Designing a nanobody against a Streptomyces condensation domain-containing protein

The target is a condensation domain-containing protein from Streptomyces, and the sequence used here may be just one domain of it.

Target sequence: MFGGLGALPRPGDFGEPDVRYLPLPLGDAVRIRENMAGERKWRFGARPVIRALTYGVRPPDTDGLLTMHVSWTEPVVDEPLEQIVDRIAATLSL

The binder is a nanobody, a single antibody domain whose binding loops are called CDR1, CDR2 and CDR3.

Starting nanobody: QVQLQESGGGLVQAGGSLRLSCAVSGSISSILTVDWYRQAPGKQRELVASLFLAGSTRYADSVKGRFTITRDNAKNTVYLQMNSLKPEDTAVYYCHARDLLPILRGEPADYWGQGTQVTVSS

In silico complex, binder last:
Amino acid sequence: MFGGLGALPRPGDFGEPDVRYLPLPLGDAVRIRENMAGERKWRFGARPVIRALTYGVRPPDTDGLLTMHVSWTEPVVDEPLEQIVDRIAATLSL
Amino acid sequence: QVQLQESGGGLVQAGGSLRLSCAVSGSISSILTVDWYRQAPGKQRELVASLFLAGSTRYADSVKGRFTITRDNAKNTVYLQMNSLKPEDTAVYYCHARDLLPILRGEPADYWGQGTQVTVSS
């Protein structure tokens, strides 16, 4: 039995994705916040948590979806990075 | 329109493995979720695994550690790798997808495959 004892998360234990629908200046949009397991760096090490934020926006009168996807691994930057991405999404226009 | 086609079901002995495939017509990159459900005779359909847009996954407790959902965007295909199969896993397995574009248009966005039978013998 390798690895630590106790409370290591199992695969899929990162909570449900946070999916929010909202209007943006560019169009109706979805904001999706996800966490997922990354690849192990070492044979017995914990898998890093990959953090991701995706915006999908449908501009009116289009058949397409514009996406903006950002991912990171450092939890200390969650809040400031999400705020930056949120501001970019809120200021996109045609 | 999204169309889903499952394959890879069959008969396997307990302890064995199968890989199910769900081929998706159209672009899989706009699909909010792809899920596997299963329905055993006389039981309600239950969620088995979900794969979300950026790649996060969720699993039913009964399959955690044994099943893995993955995708191959180049082939527009989602897979369910099923290991350490038990007789209790016997069911018809359905692929389900939710497409983000119809959601944002306020249109019906849920799509189902026809199902593939998995039978696990003791």

The site lies mostly on the target's strands, where nonpolar V19, V30 and I32 and aromatic Y21 mix with charged E34 and R58. Loops add G15, E16, P17, D63 and L65. Numbering is sequential along each chain and follows no antibody scheme.

All structures here come from computer models, and all outcomes are predictions drawn from them, not measurements. Each round edits the best design so far, called the parent, and is compared with it.

What happens when the nanobody's CDR3 takes L to K at position 101 and I to Y at position 103? L101 rests against target R58 and L65, and I103 against target Y21. The variant ranks far lower, and no reliable binding arrangement emerges. A lysine near the target's arginine could be repelled, but either edit may be responsible.

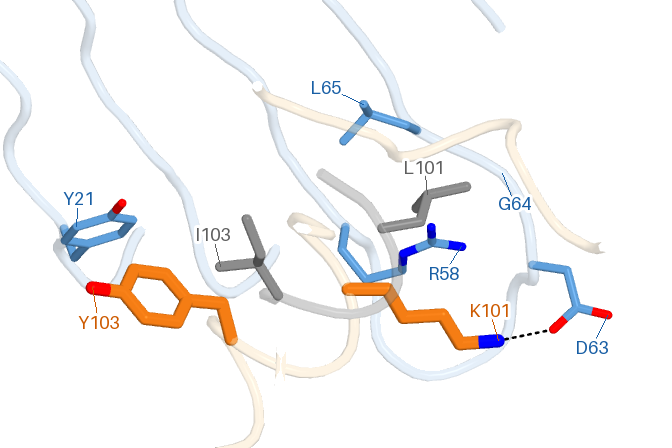
L to K at position 101 and I to Y at position 103, with target Y21, R58 and L65; in close-ups, old side chains are gray, new ones orange and target residues blue. Only one of the repeated predictions is pictured each time, with dashes for its possible hydrogen bonds; the text follows the consensus of the predictions, so the two can differ.

How does F to M at position 52 fare, in CDR2, where the phenylalanine lies against target P17? It gives a poorer predicted binder. Methionine still reaches P17, but a flexible chain probably matches proline less well than a flat aromatic ring does.

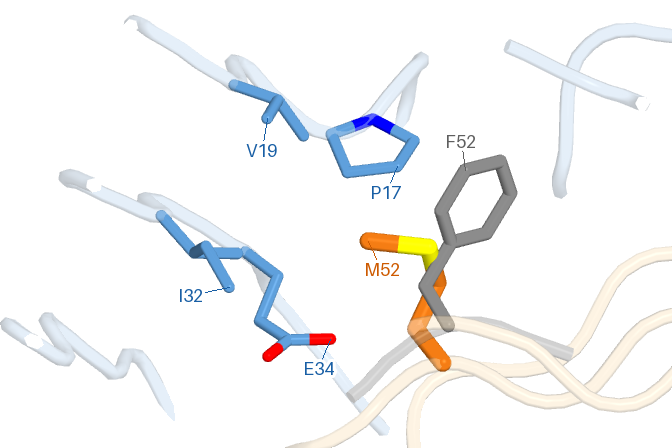
F to M at position 52, with target P17, V19, I32 and E34.

And F to Y at position 52, against the same target proline? This edit is predicted to be advantageous, and the variant becomes the parent. Tyrosine keeps the P17 contact, while nanobody L32 gains one with target V19. Keeping the ring likely helps, though no hydrogen bond appears to explain the hydroxyl's benefit.

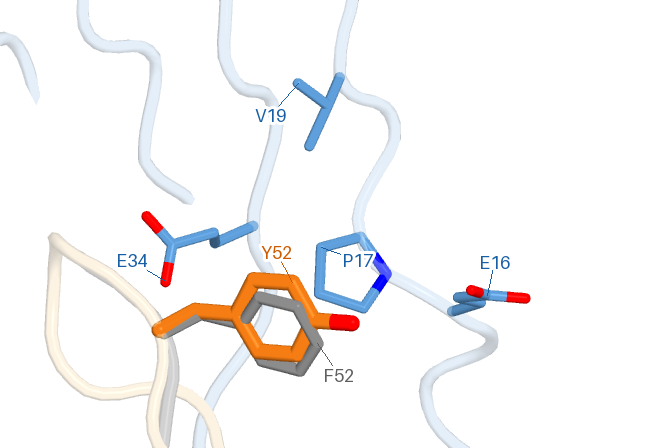
F to Y at position 52, with target E16, P17, V19 and E34.

Next door in CDR2, L53 sits against target I32 and T54, so what does L to Q at position 53 do? It is predicted to be severely damaging, leaving the nanobody's placement uncertain. A polar amide is probably a poor substitute for hydrocarbon beside the target's isoleucine.

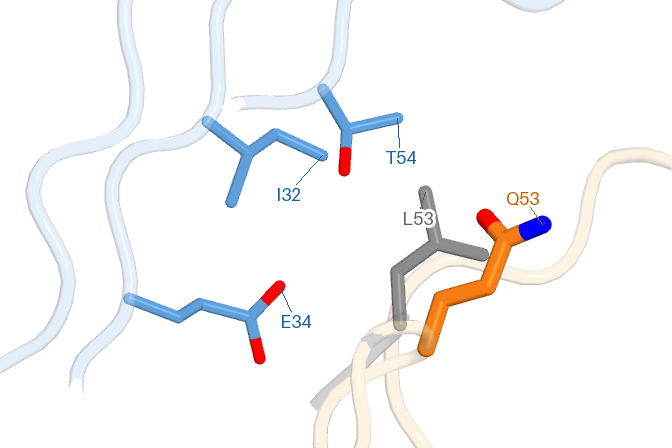
L to Q at position 53, with target I32, E34 and T54.

What follows from pairing Y to K at position 52 with L to H at position 100? Y52 contacts target P17, and L100, in CDR3, contacts target V30 and L65. The pair ranks much lower and yields no trustworthy complex. Both edits bring more polar groups to nonpolar partners, a plausible cause, but their effects cannot be separated.

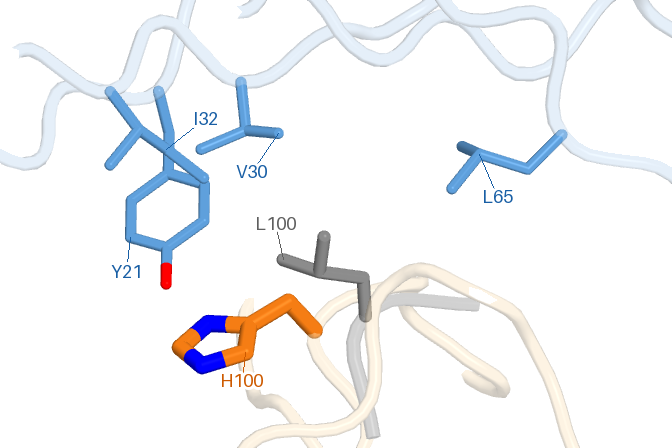
L to H at position 100, with target Y21, V30, I32 and L65.

S56 in CDR2 hydrogen-bonds to target E34 through both backbone and side chain. How does the design respond to S to Y at position 56? The edit is expected to reduce affinity. The nanobody adopts a different pose, with Y56 bonding to target S71 instead. The ring is probably too large to preserve serine's close fit to E34.

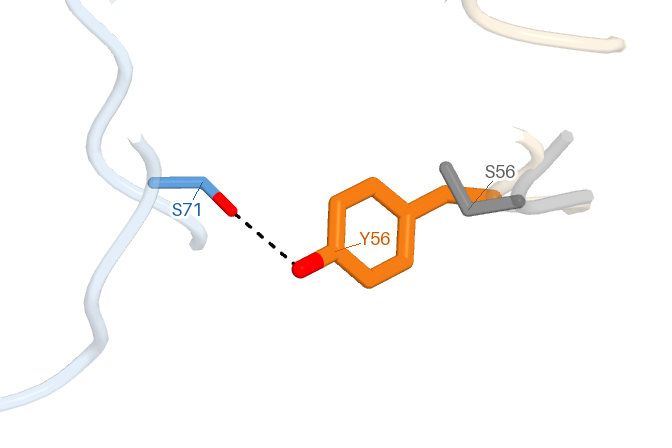
S to Y at position 56, with target S71, in an overlay of the two binders.

What about L to Y at position 100, where leucine meets target V30 and L65? The result is a better predicted binder and is carried forward. Tyrosine keeps both partners and adds target G56, while nanobody Y52 now also touches target E34. Glycine has no side chain, so it plausibly leaves room for a broad ring to lie against the strand.

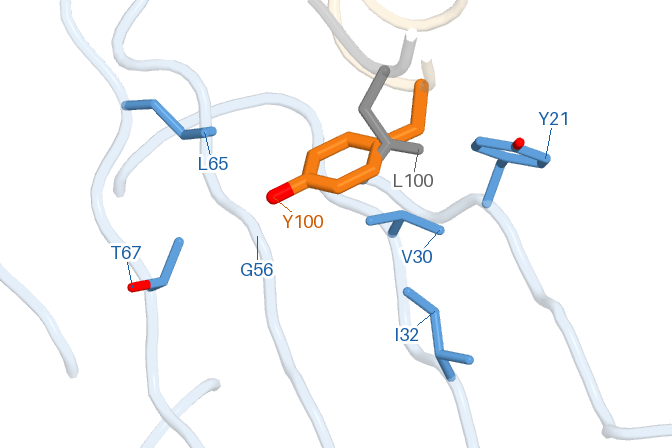
L to Y at position 100, with target Y21, V30, I32, G56 and L65.

In CDR1, S29 only grazes target L65. Where does S to I at position 29 lead? The variant ranks far below the parent, without a dependable pose. So faint a contact does not explain the loss, although a bulky, branched side chain might disturb the loop's shape.

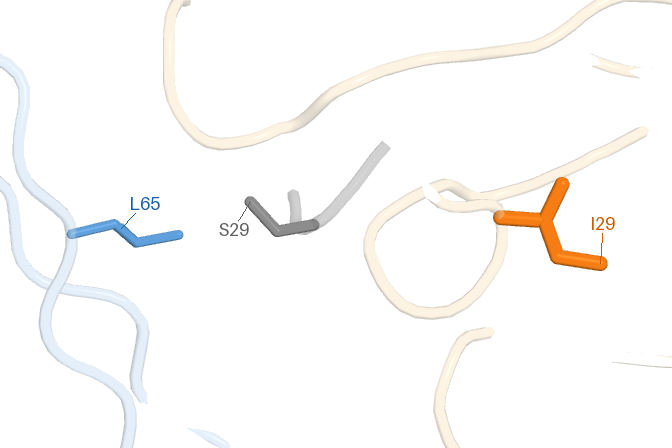
S to I at position 29, with target L65.

How do L to H at position 53 and A to I at position 54 work together in CDR2? In this parent L53 touches target T54, while A54 nestles against target E34 and M36 and makes a backbone hydrogen bond to E34. The combination is predicted to be very damaging, and the docking becomes unclear. Histidine may be too polar, isoleucine too large, or both.

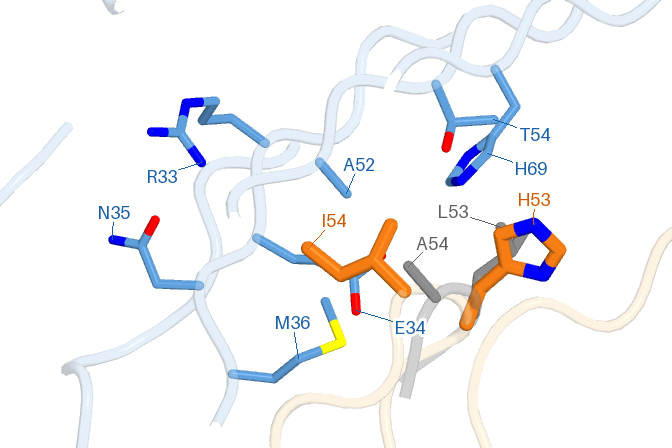
L to H at position 53 and A to I at position 54, with target E34, M36 and T54.

What if CDR2 receives Y to Q at position 52 and R to E at position 58? Y52 lies on target P17 and E34. The nanobody's R58 forms a salt bridge with target D13, bonds to the backbone of G15 and leans on G15, E16 and P17. This is a much poorer predicted binder, with no convincing pose. Reversing the charge beside an acidic loop probably hurts, but the loss of the ring could also account for it.

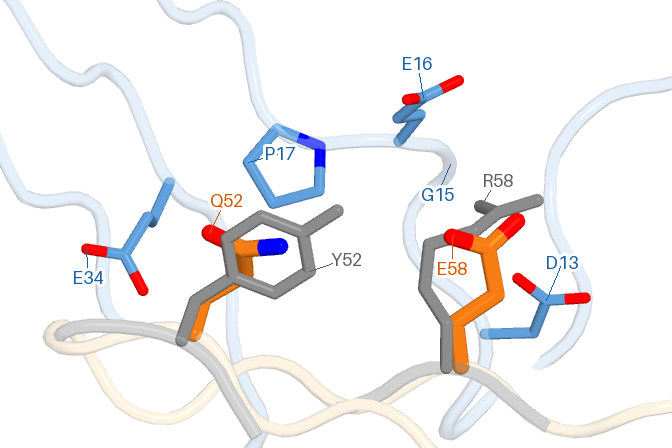
Y to Q at position 52 and R to E at position 58, with target D13, G15, E16, P17 and E34.

What comes of L to I at position 53 together with P to G at position 102? L53 contacts target T54, and P102, in CDR3, has no lasting contact with the target. The variant ranks higher, so both edits join the parent. I53 meets target I32, while G102 stays out of steady contact. Nanobody Y100 gains target Y21, and nanobody R105 bonds to the backbone of target D63. Isoleucine may fit better, or glycine may let CDR3 settle, so neither edit gets sole credit.

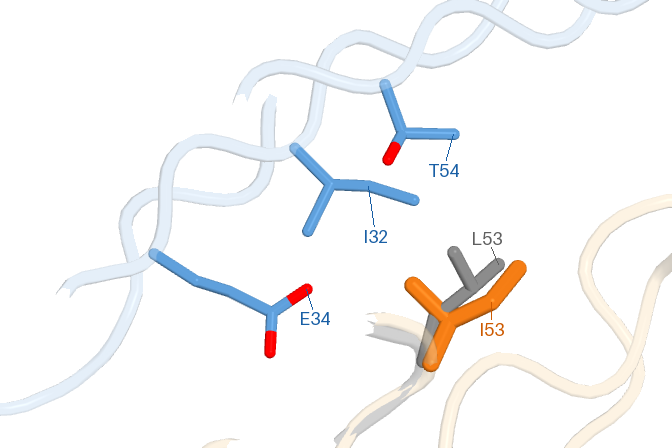
L to I at position 53, with target I32, E34 and T54.

L101 still lies against target R58 and L65, so how does L to F at position 101 compare? It is expected to reduce affinity sharply. F101 keeps both partners, but the pose shifts. Nanobody I31 and Y100 find new contacts, while nanobody L32 loses target V19 and I32, and Y52 loses target E34. The larger ring seems to gain its place at the expense of the other loops.

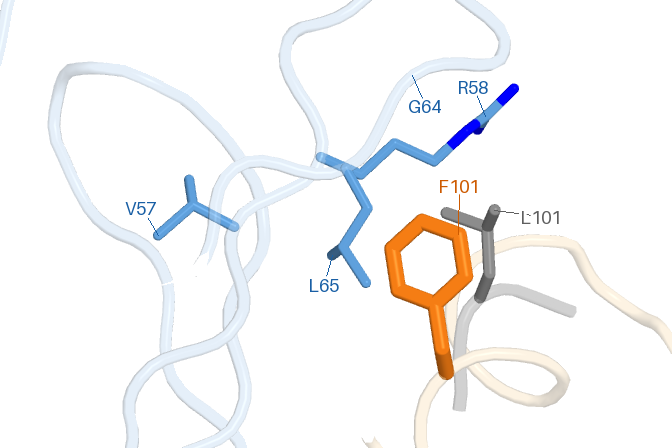
L to F at position 101, with target V57, R58, G64 and L65.

What is the effect of Y to L at position 52, where tyrosine covers target P17 and E34? The design ranks far lower, and its position on the target is unresolved. Taken with the methionine result, this suggests that being nonpolar is not enough here and that the flat ring matters.

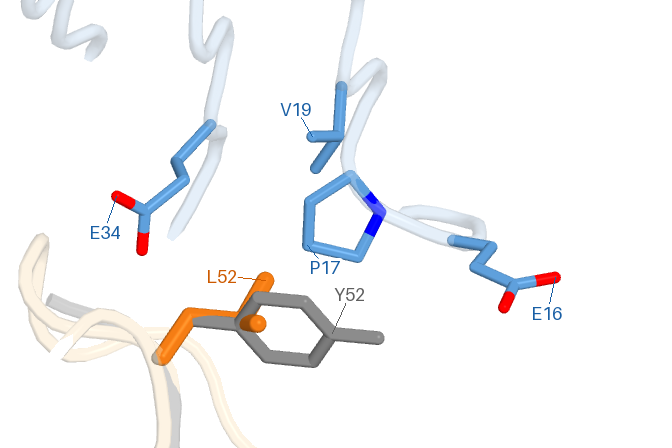
Y to L at position 52, with target E16, P17, V19 and E34.

Suppose I to N at position 53 comes with L to N at position 104? I53 touches target I32, and L104, in CDR3, spans target Y21, D28, A29 and R58. The pair is predicted to be highly damaging, and no credible complex results. Short polar amides replace two nonpolar contacts, which likely weakens packing, though each edit's share is unknown.

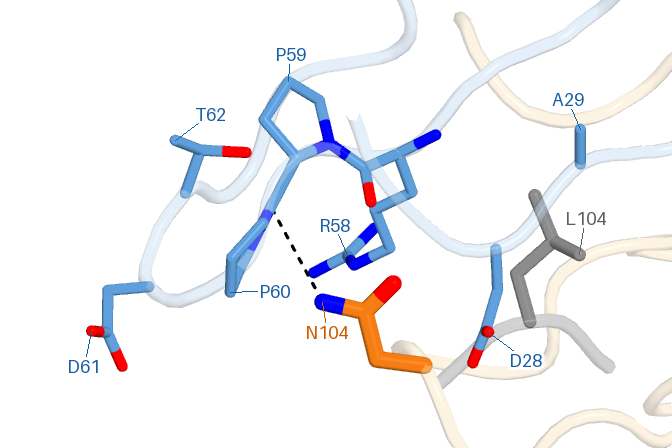
L to N at position 104, with target D28, A29 and R58.

Y100 now touches target Y21, V30, I32, G56 and L65. What does Y to L at position 100 do in this setting? It makes a poorer predicted binder. Leucine retains only V30 and L65. Nanobody I53 picks up target T54, but nanobody R58 loses target G15 and L104 loses target Y21. This reversal supports the idea that tyrosine's breadth is valuable.

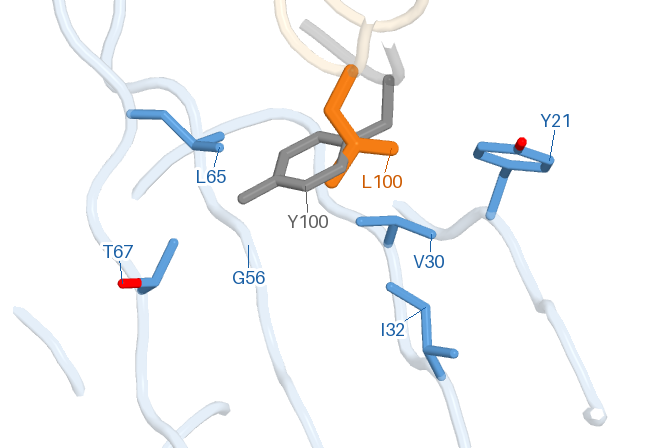
Y to L at position 100, with target Y21, V30, I32, G56 and L65.

How about T to Q at position 57, a CDR2 residue that just brushes target G12? The edit is predicted to be tolerated, ranking about level with the parent, and is not kept. Glutamine only skims target P11 and G12, so this side chain probably contributes little either way.

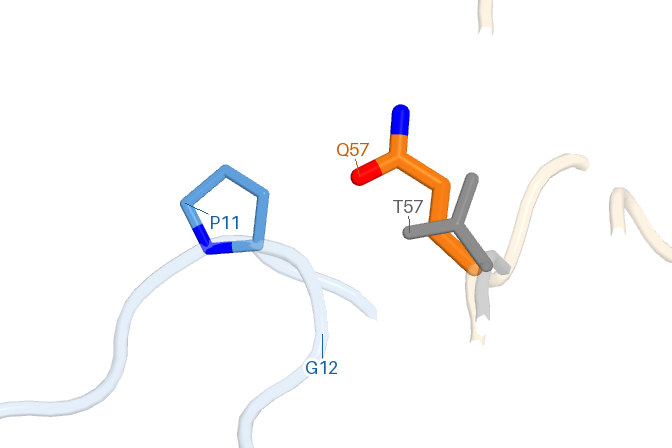
T to Q at position 57, with target P11 and G12.

In CDR1, L32 rests on target V19 and I32. What happens with L to R at position 32? The variant ranks much lower. It binds in a different modelled pose, where arginine forms a salt bridge with target E34 and a hydrogen bond with target T54. These polar links apparently cannot make up for abandoning the nonpolar patch.

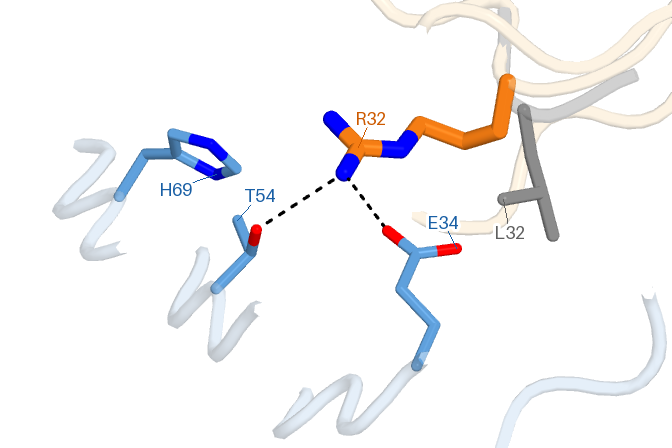
L to R at position 32, with target E34, T54 and H69, in an overlay of the two binders.

How do S to L at position 56 and I to L at position 103 fare together? S56 bonds to target E34 and touches M36, while I103 contacts target Y21. They are expected to reduce affinity greatly, and the model offers no firm pose. Leucine lacks serine's hydroxyl and is bulkier, which fits the earlier result at position 56, but the edit at 103 may also contribute.

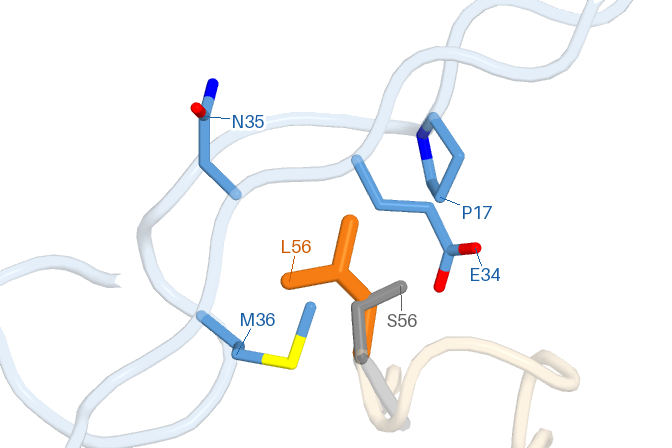
S to L at position 56, with target P17, E34, N35 and M36.

And what of L to F at position 32, where leucine meets target V19 and I32? It is a far poorer predicted binder. Phenylalanine keeps both contacts, yet nanobody R58 loses target G15 and nanobody L104 loses target R58. Extra bulk may lift the rest of the interface, though these changes only partly explain so large a drop.

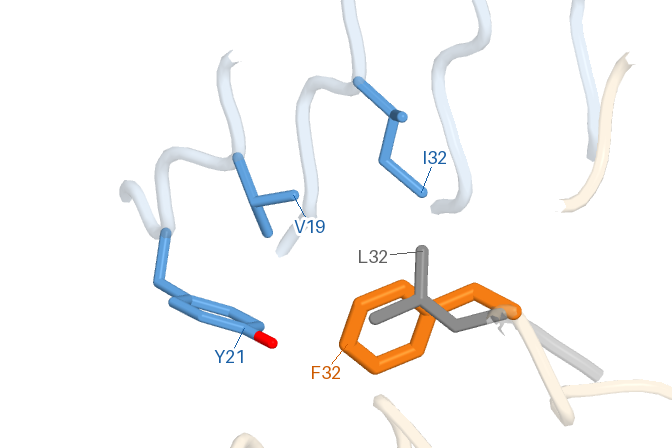
L to F at position 32, with target V19, Y21 and I32.

The best design overall carries F to Y at position 52, L to I at position 53, L to Y at position 100 and P to G at position 102. It ranks far higher than the start, and its interface is predicted with confidence.

Final nanobody: QVQLQESGGGLVQAGGSLRLSCAVSGSISSILTVDWYRQAPGKQRELVASLYIAGSTRYADSVKGRFTITRDNAKNTVYLQMNSLKPEDTAVYYCHARDYLGILRGEPADYWGQGTQVTVSS

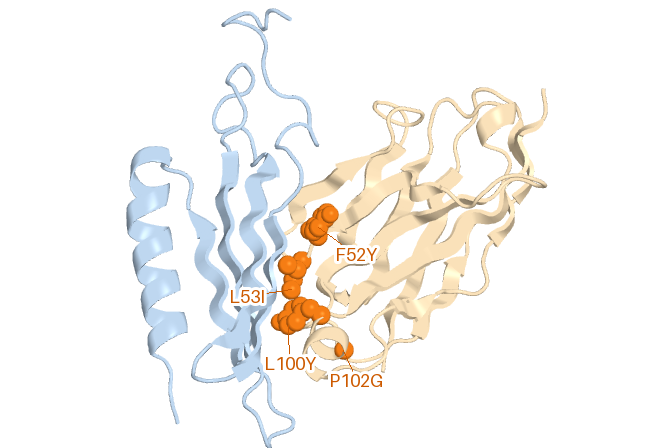
The whole final complex, with the target pale blue, the nanobody pale orange and side chains that differ from the start as orange spheres.

Against this target, the predictions favor two tyrosines on the binder, one at position 52 against target P17 and E34, and one at position 100 across target Y21, V30, I32, G56 and L65. Around them they favor medium-sized aliphatic side chains: leucine at 32 for target V19 and I32, isoleucine or leucine at 53, and leucine at 101 for target R58 and L65. Binder I103 and L104 cover target Y21, although both were edited only in pairs.

The predictions also favor small binder residues at 54 to 56, whose backbones bond to target E34, with serine at 56 adding its hydroxyl. Binder R58 holds the target's G15 to P17 loop and seems worth keeping, though it was never edited alone, while position 57 shows some freedom. They weigh against charges or amides on the nonpolar contacts, losing the ring at 52, phenylalanine at 32 or 101, and added bulk at 29 or 56.